Mutating a minibinder against a Pseudomonas HEPN AbiU2-like protein

The target is a HEPN AbiU2-like domain-containing protein from Pseudomonas.

Target sequence: MDNQDLNQLREKFDHFRKECIWITNCYNLYRTLYEGGEATDAVLVRVAPAFFHDLNRIIVEHILLQICKITDPAGSGRRQNLTVDSLNKDLKALGLLSQDLIDRAAELEGYRTLVVLARNRLISHLDWHSVQEGKPLGAHEAGEVSRFFACLFRYTDLVGEACGAGPLDYSVSACQGDAIDLLRALRNSFQS

Starting binder sequence: MRKPKNSFPNLYAKWVYKEYGPDYFKDEEDFVEYMRGELAHLLVFYSQEWFDEAFSLAYREERS

The two are predicted to dock like this:
């Protein structure tokens, strides 16, 4: 095995993991603001309903785009997309692609299908003729997004094991100035 | 699964209803269709039936 080829895979994987951390942080932001419970949701609507509606859309659309970005096909020729497919191709070329990696990648790409349908309905809403054909897919259950992230964490741990980079702890959180601090400030503004 | 009542989509729908007033929407179906457009991006996380319930509850509560 060429050590330079393995080092290049590790560098590519480190960049991929940073993107995964970012997507996870965006989803945790969404959950903190909009799935923190009835009292939290009431505060958002009381304080700034139009702003938090716009922010809700911005965060969710960004998550959709980022999930599509990391689950897109690798591409061809001179363009290299930093995706699950691209990593699996590099792993295969180095003899490091396990069946478990193949299975996790297929699961992530299956979830992408659901996300693409939702994204395409958002795009077709801008096209007047396509709006009338759009039917929402009510296939998502509360656990499907959580399963995607669990699968993503498992996939990245398997890649790290294969190429000699350690696992990543996605559970590390809390920092000053995050959404929890914002919610505390908003809640405190109603106490006299 | 979290209930639609008092969720962000339900509470936001109530705010929309109040902002437009009782005469803007022809009926419940008109309001629900409007709200589907407003929050369509959330269909990645929730089913259509969940949203329709959130919006219908908002309409019915504000008209009563």
């Amino acid at each position: 095995m060429d050590n330079q080829d393995l080092n290049q895979l590790r560098e590519k994987f480190d960049h991929f993991r940073k993107e995964c951390i970012w997507i996870t942080n965006c989803y945790n932001l969404y959950r903190t603001l909009y799935e923190g419970g009835e009292a939290t949701d009431a505060v958002l609507v009381r304080v700034a309903p139009a702003f938090f509606h716009d922010l809700n859309r911005i965060i969710v659309e960004h998550i959709l785009l980022q999930i599509c970005k990391i689950t897109d096909p690798a591409g061809s020729g001179r363009r290299q997309n930093l995706t699950v497919d691209s990593l699996n191709k590099d792993l295969k070329a180095l003899g490091l692609l396990s069946q478990d990696l193949i299975d996790r990648a297929a699961e992530l790409e299956g979830y992408r299908t659901l996300v693409v349908l939702a994204r395409n309905r958002l795009i077709s809403h801008l096209d007047w003729h396509s709006v009338q054909e759009g039917k929402p897919l009510g296939a998502h259950e509360a656990g499907e997004v959580s399963r995607f992230f669990a699968c993503l964490f498992r996939y990245t741990d398997l890649v790290g094991e294969a190429c000699g980079a350690g696992p990543l702890d996605y559970s590390v959180s809390a920092c000053q100035g995050d959404a929890i601090d914002l919610l505390r400030a908003l809640r405190n503004s109603f106490q006299s | 699964m979290r209930k639609p009542k008092n969720s962000f989509p339900n509470l936001y729908a109530k705010w929309v209803y109040k902002e437009y007033g009782p005469d803007y929407f022809k009926d419940e179906e008109d309001f629900v269709e409007y709200m589907r457009g407003e929050l369509a991006h959330l269909l990645v996380f929730y089913s259509q039936e969940w949203f329709d319930e959130a919006f219908s509850l908002a309409y019915r509560e504000e008209r009563s």

All structures and mutation effects described here come from computational prediction rather than measurement.

Problem: The starting binder is the first template, meaning the best design so far. Determine whether its phenylalanine 8 to proline variant retains, exceeds, or falls short of its binding.

Solution: It is predicted to fall far short. Phe8, in the binder's first helix, lies against target Tyr34, Asp41, Leu44, Val45, Phe52, His53 and Asn56, and its backbone hydrogen-bonds to Asp41. With proline, the binder cannot be placed reliably. Losing the broad aromatic ring is a likely cause, and proline may also distort the helix. Phe8 stays.

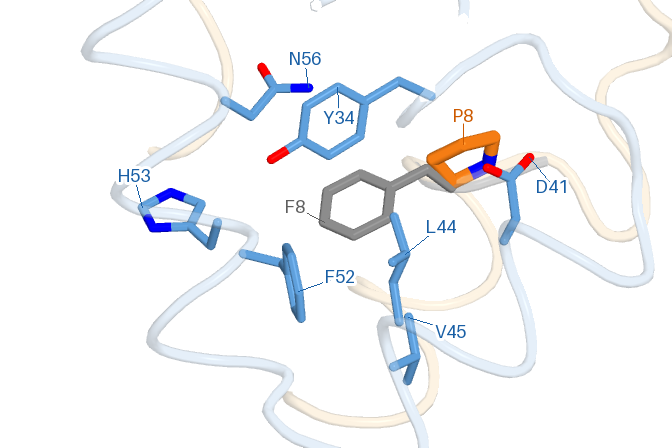
Phenylalanine 8 (gray) to proline (orange), overlaid on the template's pose, with target residues (blue) including Tyr34, Asp41 and Phe52. Dashes in these pictures mark polar contacts in a single prediction; the text goes by what most predictions agree on, which may be fewer bonds.

Problem: What consequence does alanine 40 to serine have for binding to the target?

Solution: Essentially none is predicted. Ala40, in the binder's second helix, only grazes target Leu122, and serine likewise brushes target Arg121. The added hydroxyl seems to find little to do. Binder Phe8 loses its contact with target Asn56 at no evident cost. The template is unchanged.

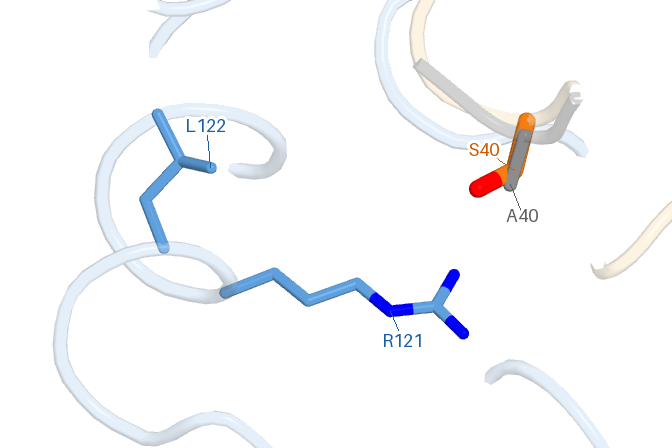
Alanine 40 to serine, with target Arg121 and Leu122.

Problem: What is the net effect on binding when the template is altered to give the tyrosine 12 to histidine variant?

Solution: A large predicted loss. Tyr12, in the binder's first helix, rests against target Pro49 and His53, whereas histidine reaches only His53. Binder Phe8 also loses its contact with His53. New contacts, binder Trp15 against target Ala50 and a hydrogen bond from binder Tyr46 to target Tyr30, do not compensate. The smaller, more polar ring probably covers this surface poorly. Tyr12 stays.

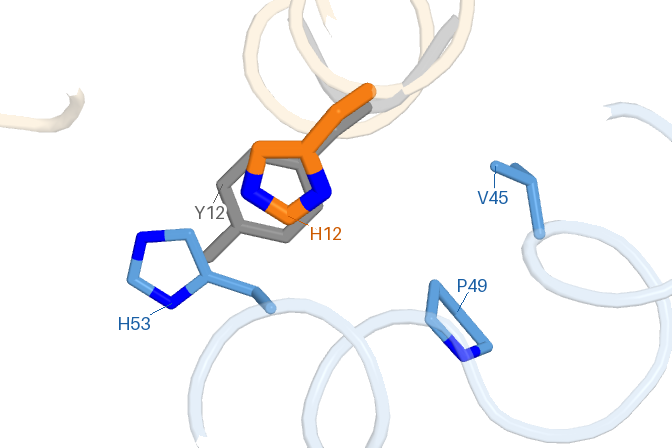
Tyrosine 12 to histidine, with target Val45, Pro49 and His53.

Problem: What does phenylalanine 8 to leucine do to binding?

Solution: It greatly weakens predicted binding, and no dependable bound arrangement emerges. Leucine is hydrophobic and suits a helix, so those properties alone appear insufficient. The site around target Tyr34, Leu44 and Phe52 seems to need the size and flat face of the ring. The mutation is dropped.

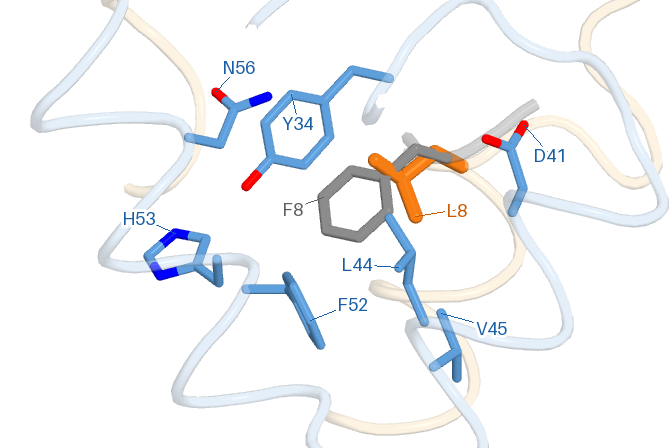
Phenylalanine 8 to leucine, with target residues including Tyr34, Leu44 and Phe52.

Problem: Determine whether the leucine 43 to glycine variant retains, exceeds, or falls short of the template's binding.

Solution: It is predicted to retain it. Leu43, in the binder's second helix, leans on Pro136 in a target loop, while glycine only skims target Leu137 and His140. Removing the whole side chain makes little difference, which suggests this packing contributes little. With no gain, the template keeps leucine.

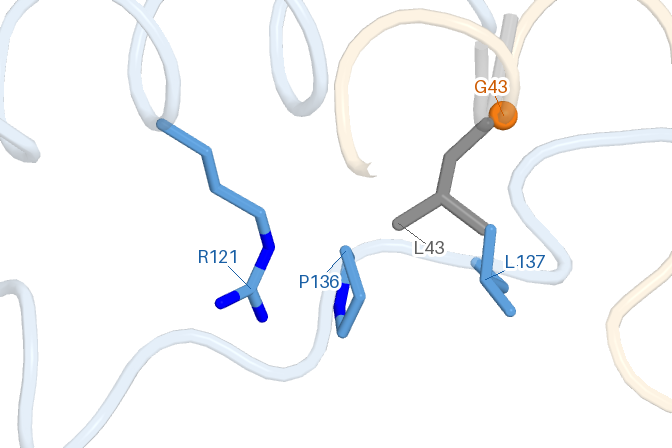
Leucine 43 to glycine, with target Arg121, Pro136 and Leu137.

Problem: What consequence does leucine 43 to tyrosine have for binding?

Solution: Computed binding is about unchanged. Tyrosine settles against target Leu137 instead of Pro136, and binder Phe8 loses touch with target Asn56. Glycine, leucine and tyrosine all fare alike, so this position appears tolerant of size. The template stands.

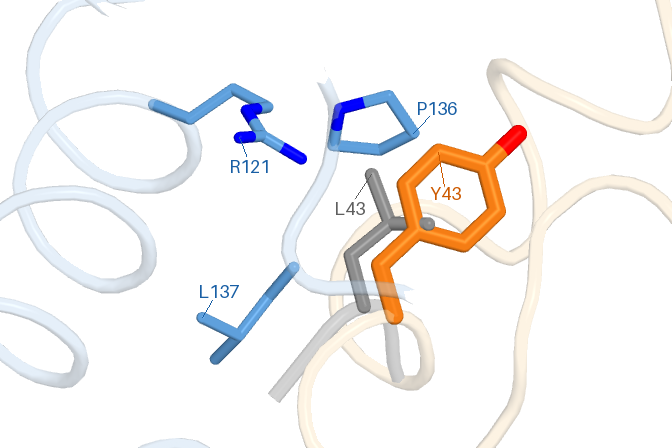
Leucine 43 to tyrosine, with target Arg121, Pro136 and Leu137.

Problem: What is the net effect on binding of mutating arginine 2 to alanine?

Solution: No net effect is predicted. Arg2, in the binder's opening loop, forms a salt bridge with target Asp41, hydrogen-bonds to the backbone of target Tyr34 and touches target Gly37. Alanine keeps none of these. Possibly the cost of ordering a flexible arginine and stripping away its water offsets what those contacts provide. Arg2 remains.

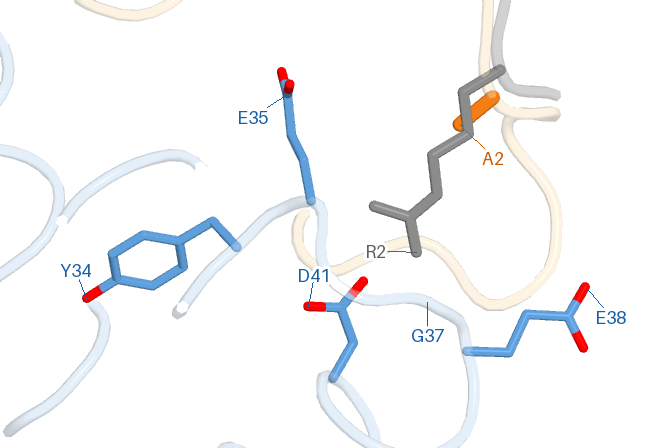
Arginine 2 to alanine, with target residues including Tyr34, Gly37 and Asp41.

Problem: What does methionine 1 to leucine do to binding?

Solution: Nothing notable; modelled binding holds steady. The binder's terminal Met1 sits against target Ala142, which leucine scarcely reaches. A small contact at a chain end probably carries little weight. The mutation is not adopted.

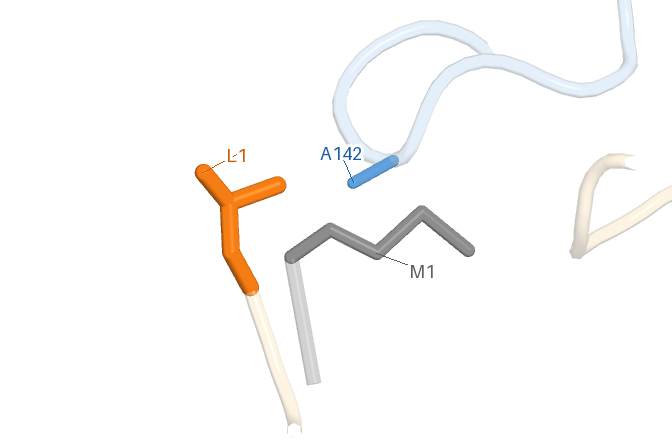
Methionine 1 to leucine, with target Ala142.

Problem: Determine whether the leucine 11 to methionine variant retains, exceeds, or falls short of the template's binding.

Solution: It falls short in the prediction. Leu11, in the binder's first helix, fits against Asp41, Ala42 and Val45 on a target helix. Methionine keeps these and adds target Glu38, while binder Leu43 picks up target Leu137. The contacts do not explain the loss, though branched leucine may fit more firmly than flexible methionine. Leu11 stays.

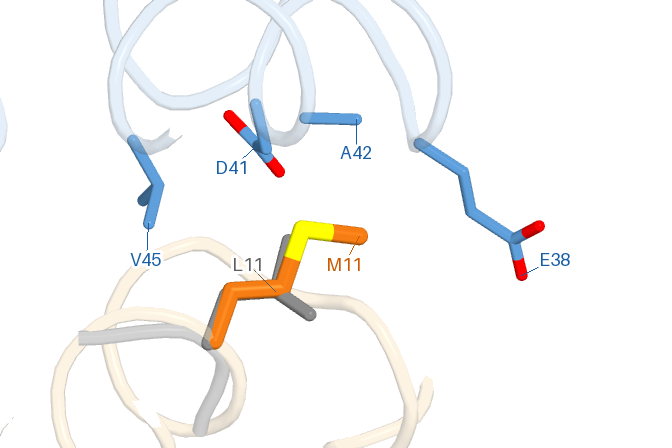
Leucine 11 to methionine, with target Glu38, Asp41, Ala42 and Val45.

Problem: What consequence does tryptophan 15 to isoleucine have for binding?

Solution: Binding is expected to become much weaker. Trp15, in the binder's first helix, lies on target Pro49. Isoleucine touches both Pro49 and target Val45, so no partner is lost. Aromatic faces often stack well on proline rings, an interaction isoleucine cannot supply, and this may be the difference. Trp15 stays.

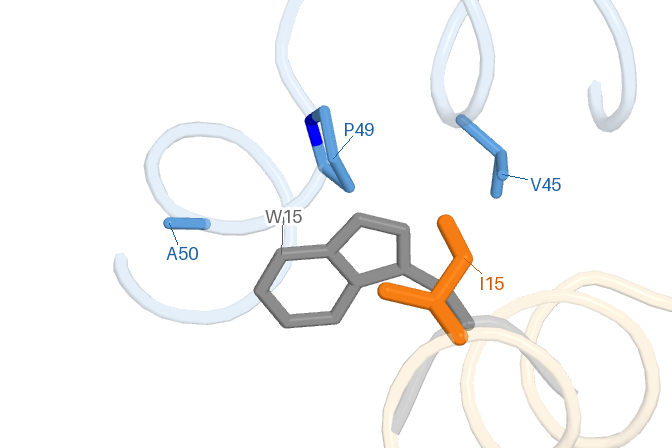
Tryptophan 15 to isoleucine, with target Val45, Pro49 and Ala50.

Problem: What is the net effect on binding when the template becomes the valine 44 to alanine variant?

Solution: No net effect is computed. At this position in the binder's second helix, both residues touch target Leu64 and make a backbone hydrogen bond to target His140. That bond does not involve the binder's side chain, and a methyl group apparently suffices for the packing. The template keeps valine.

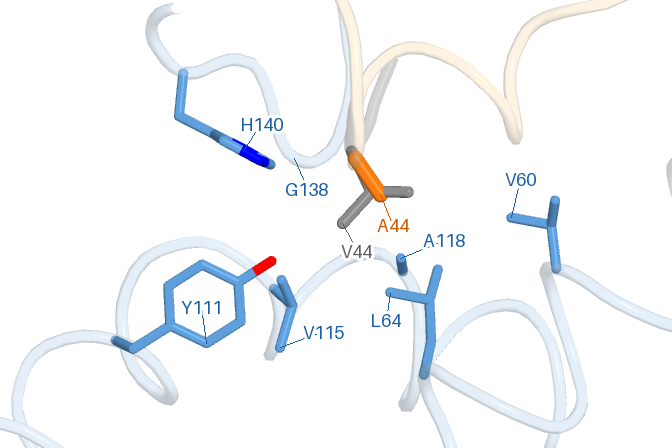
Valine 44 to alanine, with target residues including Val60, Leu64 and His140.

Problem: What does phenylalanine 8 to histidine do to binding?

Solution: It sharply weakens predicted binding, leaving the binder's placement uncertain. Histidine is flat and aromatic, but smaller and more polar, and probably suits target Leu44, Val45 and Phe52 poorly. Together with the proline and leucine variants, this points to a need for a large, nonpolar ring. Phe8 stays.

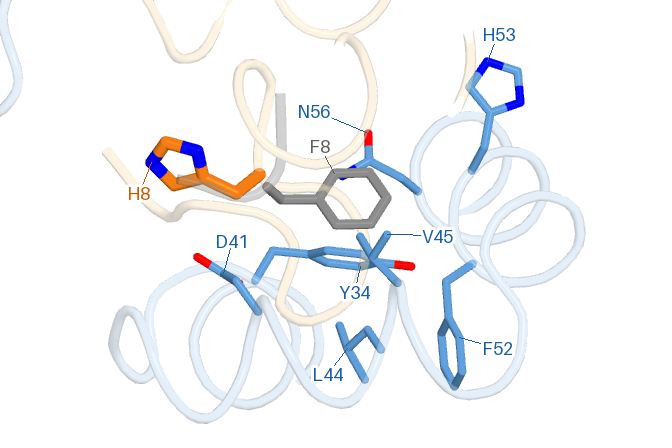
Phenylalanine 8 to histidine, overlaid on the template's pose, with target residues including Leu44, Val45 and Phe52.

Problem: Determine whether the leucine 39 to phenylalanine variant retains, exceeds, or falls short of the template's binding.

Solution: It is predicted to exceed it. Leu39, in the binder's second helix, hardly reaches target His53, whereas phenylalanine packs against it, plausibly ring on ring. Binder Glu38 also gains packing with His53, and binder Leu43 with target Leu137. Binder Met1 and Phe8 lose their contacts with target Ala142 and Asn56, respectively. This variant becomes the template.

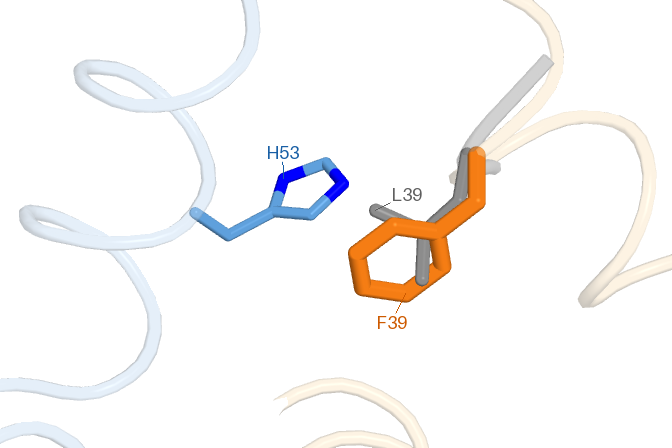
Leucine 39 to phenylalanine, with target His53.

Problem: What consequence does tyrosine 12 to serine have for the new template's binding?

Solution: Modelled binding becomes far weaker. Serine hydrogen-bonds to target His53 but gives up tyrosine's packing on His53 and Pro49. Binder Glu38 trades its backbone hydrogen bond to His53 for a side-chain one, and binder Phe8 and Trp15 gain contacts with target Asn56 and Ala50, respectively. As with histidine, a smaller polar residue seems unable to replace the broad ring. Tyr12 stays.

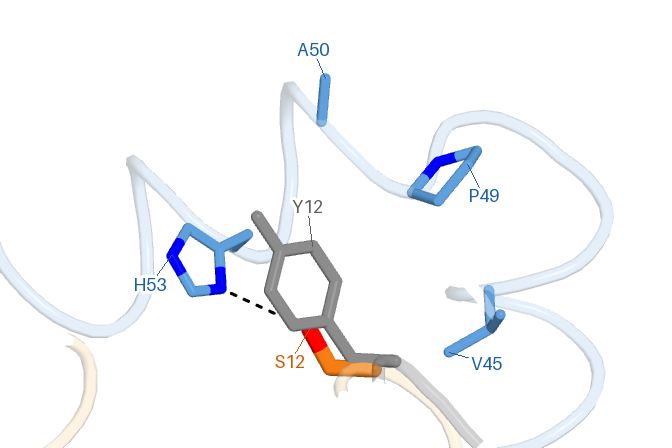
Tyrosine 12 to serine, with target Val45, Pro49, Ala50 and His53.

Problem: What is the net effect on binding of mutating phenylalanine 51 to leucine?

Solution: A net gain in predicted binding. Position 51 lies in the binder's third helix, where neither residue makes lasting contact with the target. Binder Met1 regains target Ala142, but that hardly explains the gain. Leucine may act indirectly, through the binder's own packing. This variant becomes the template, with Phe39 retained.

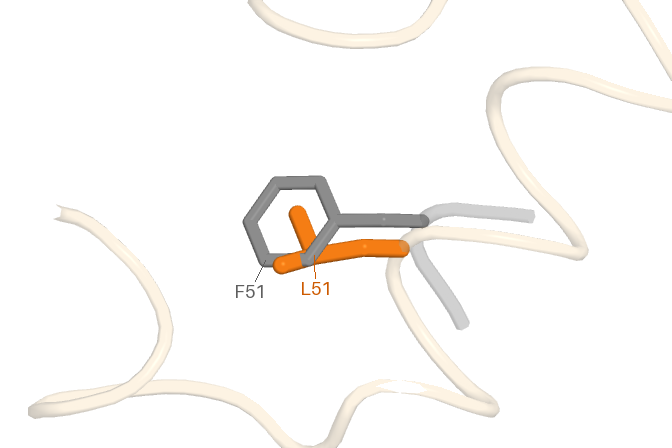
Phenylalanine 51 to leucine, with no target residue near enough to be drawn.

Problem: What does tyrosine 46 to lysine do to binding?

Solution: Predicted binding holds steady. Tyr46, in a binder loop, hydrogen-bonds to target Glu35, and lysine forms a salt bridge with the same residue. Binder Met1 slips off target Ala142. Either polar partner appears to serve Glu35 about equally well. The template keeps tyrosine.

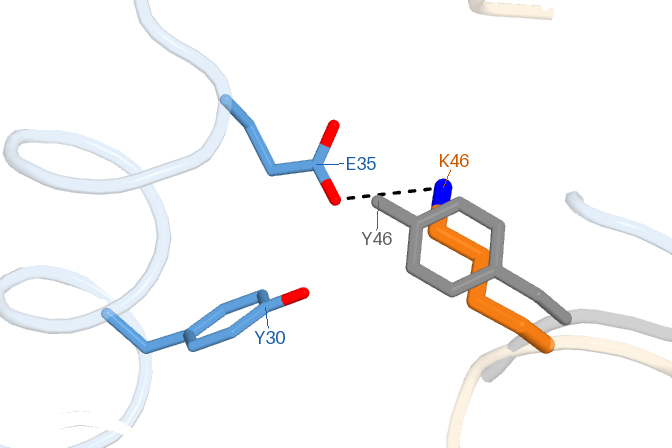
Tyrosine 46 to lysine, with target Tyr30 and Glu35.

The best design combines leucine 39 to phenylalanine with phenylalanine 51 to leucine. It is predicted to bind far better than the starting binder, and its interface is modelled with confidence.

Final binder sequence: MRKPKNSFPNLYAKWVYKEYGPDYFKDEEDFVEYMRGEFAHLLVFYSQEWLDEAFSLAYREERS

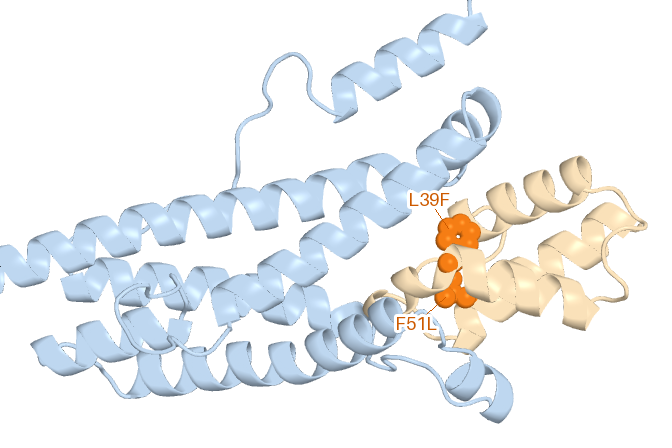
The final complex, with the target pale blue, the binder pale orange, and binder Phe39 and Leu51 as orange spheres.

The predictions favor a largely aromatic face on the binder's first helix: phenylalanine at 8 against target Tyr34, Leu44 and Phe52, leucine at 11 against target Ala42 and Val45, and tyrosine at 12 and tryptophan at 15 over target Pro49. They also favor phenylalanine at 39 beside target His53, and leucine at 51 away from the interface. Binder His41, Leu42 and Phe45 cover a further patch that includes target Tyr30 and Val60, but their preferences are untested.

Binder positions 1, 2, 40, 43, 44 and 46 tolerate the mutations tried. The changes to avoid, by these predictions, are smaller or more polar replacements for the rings at 8, 12 and 15, and methionine at 11, even where they bring new contacts.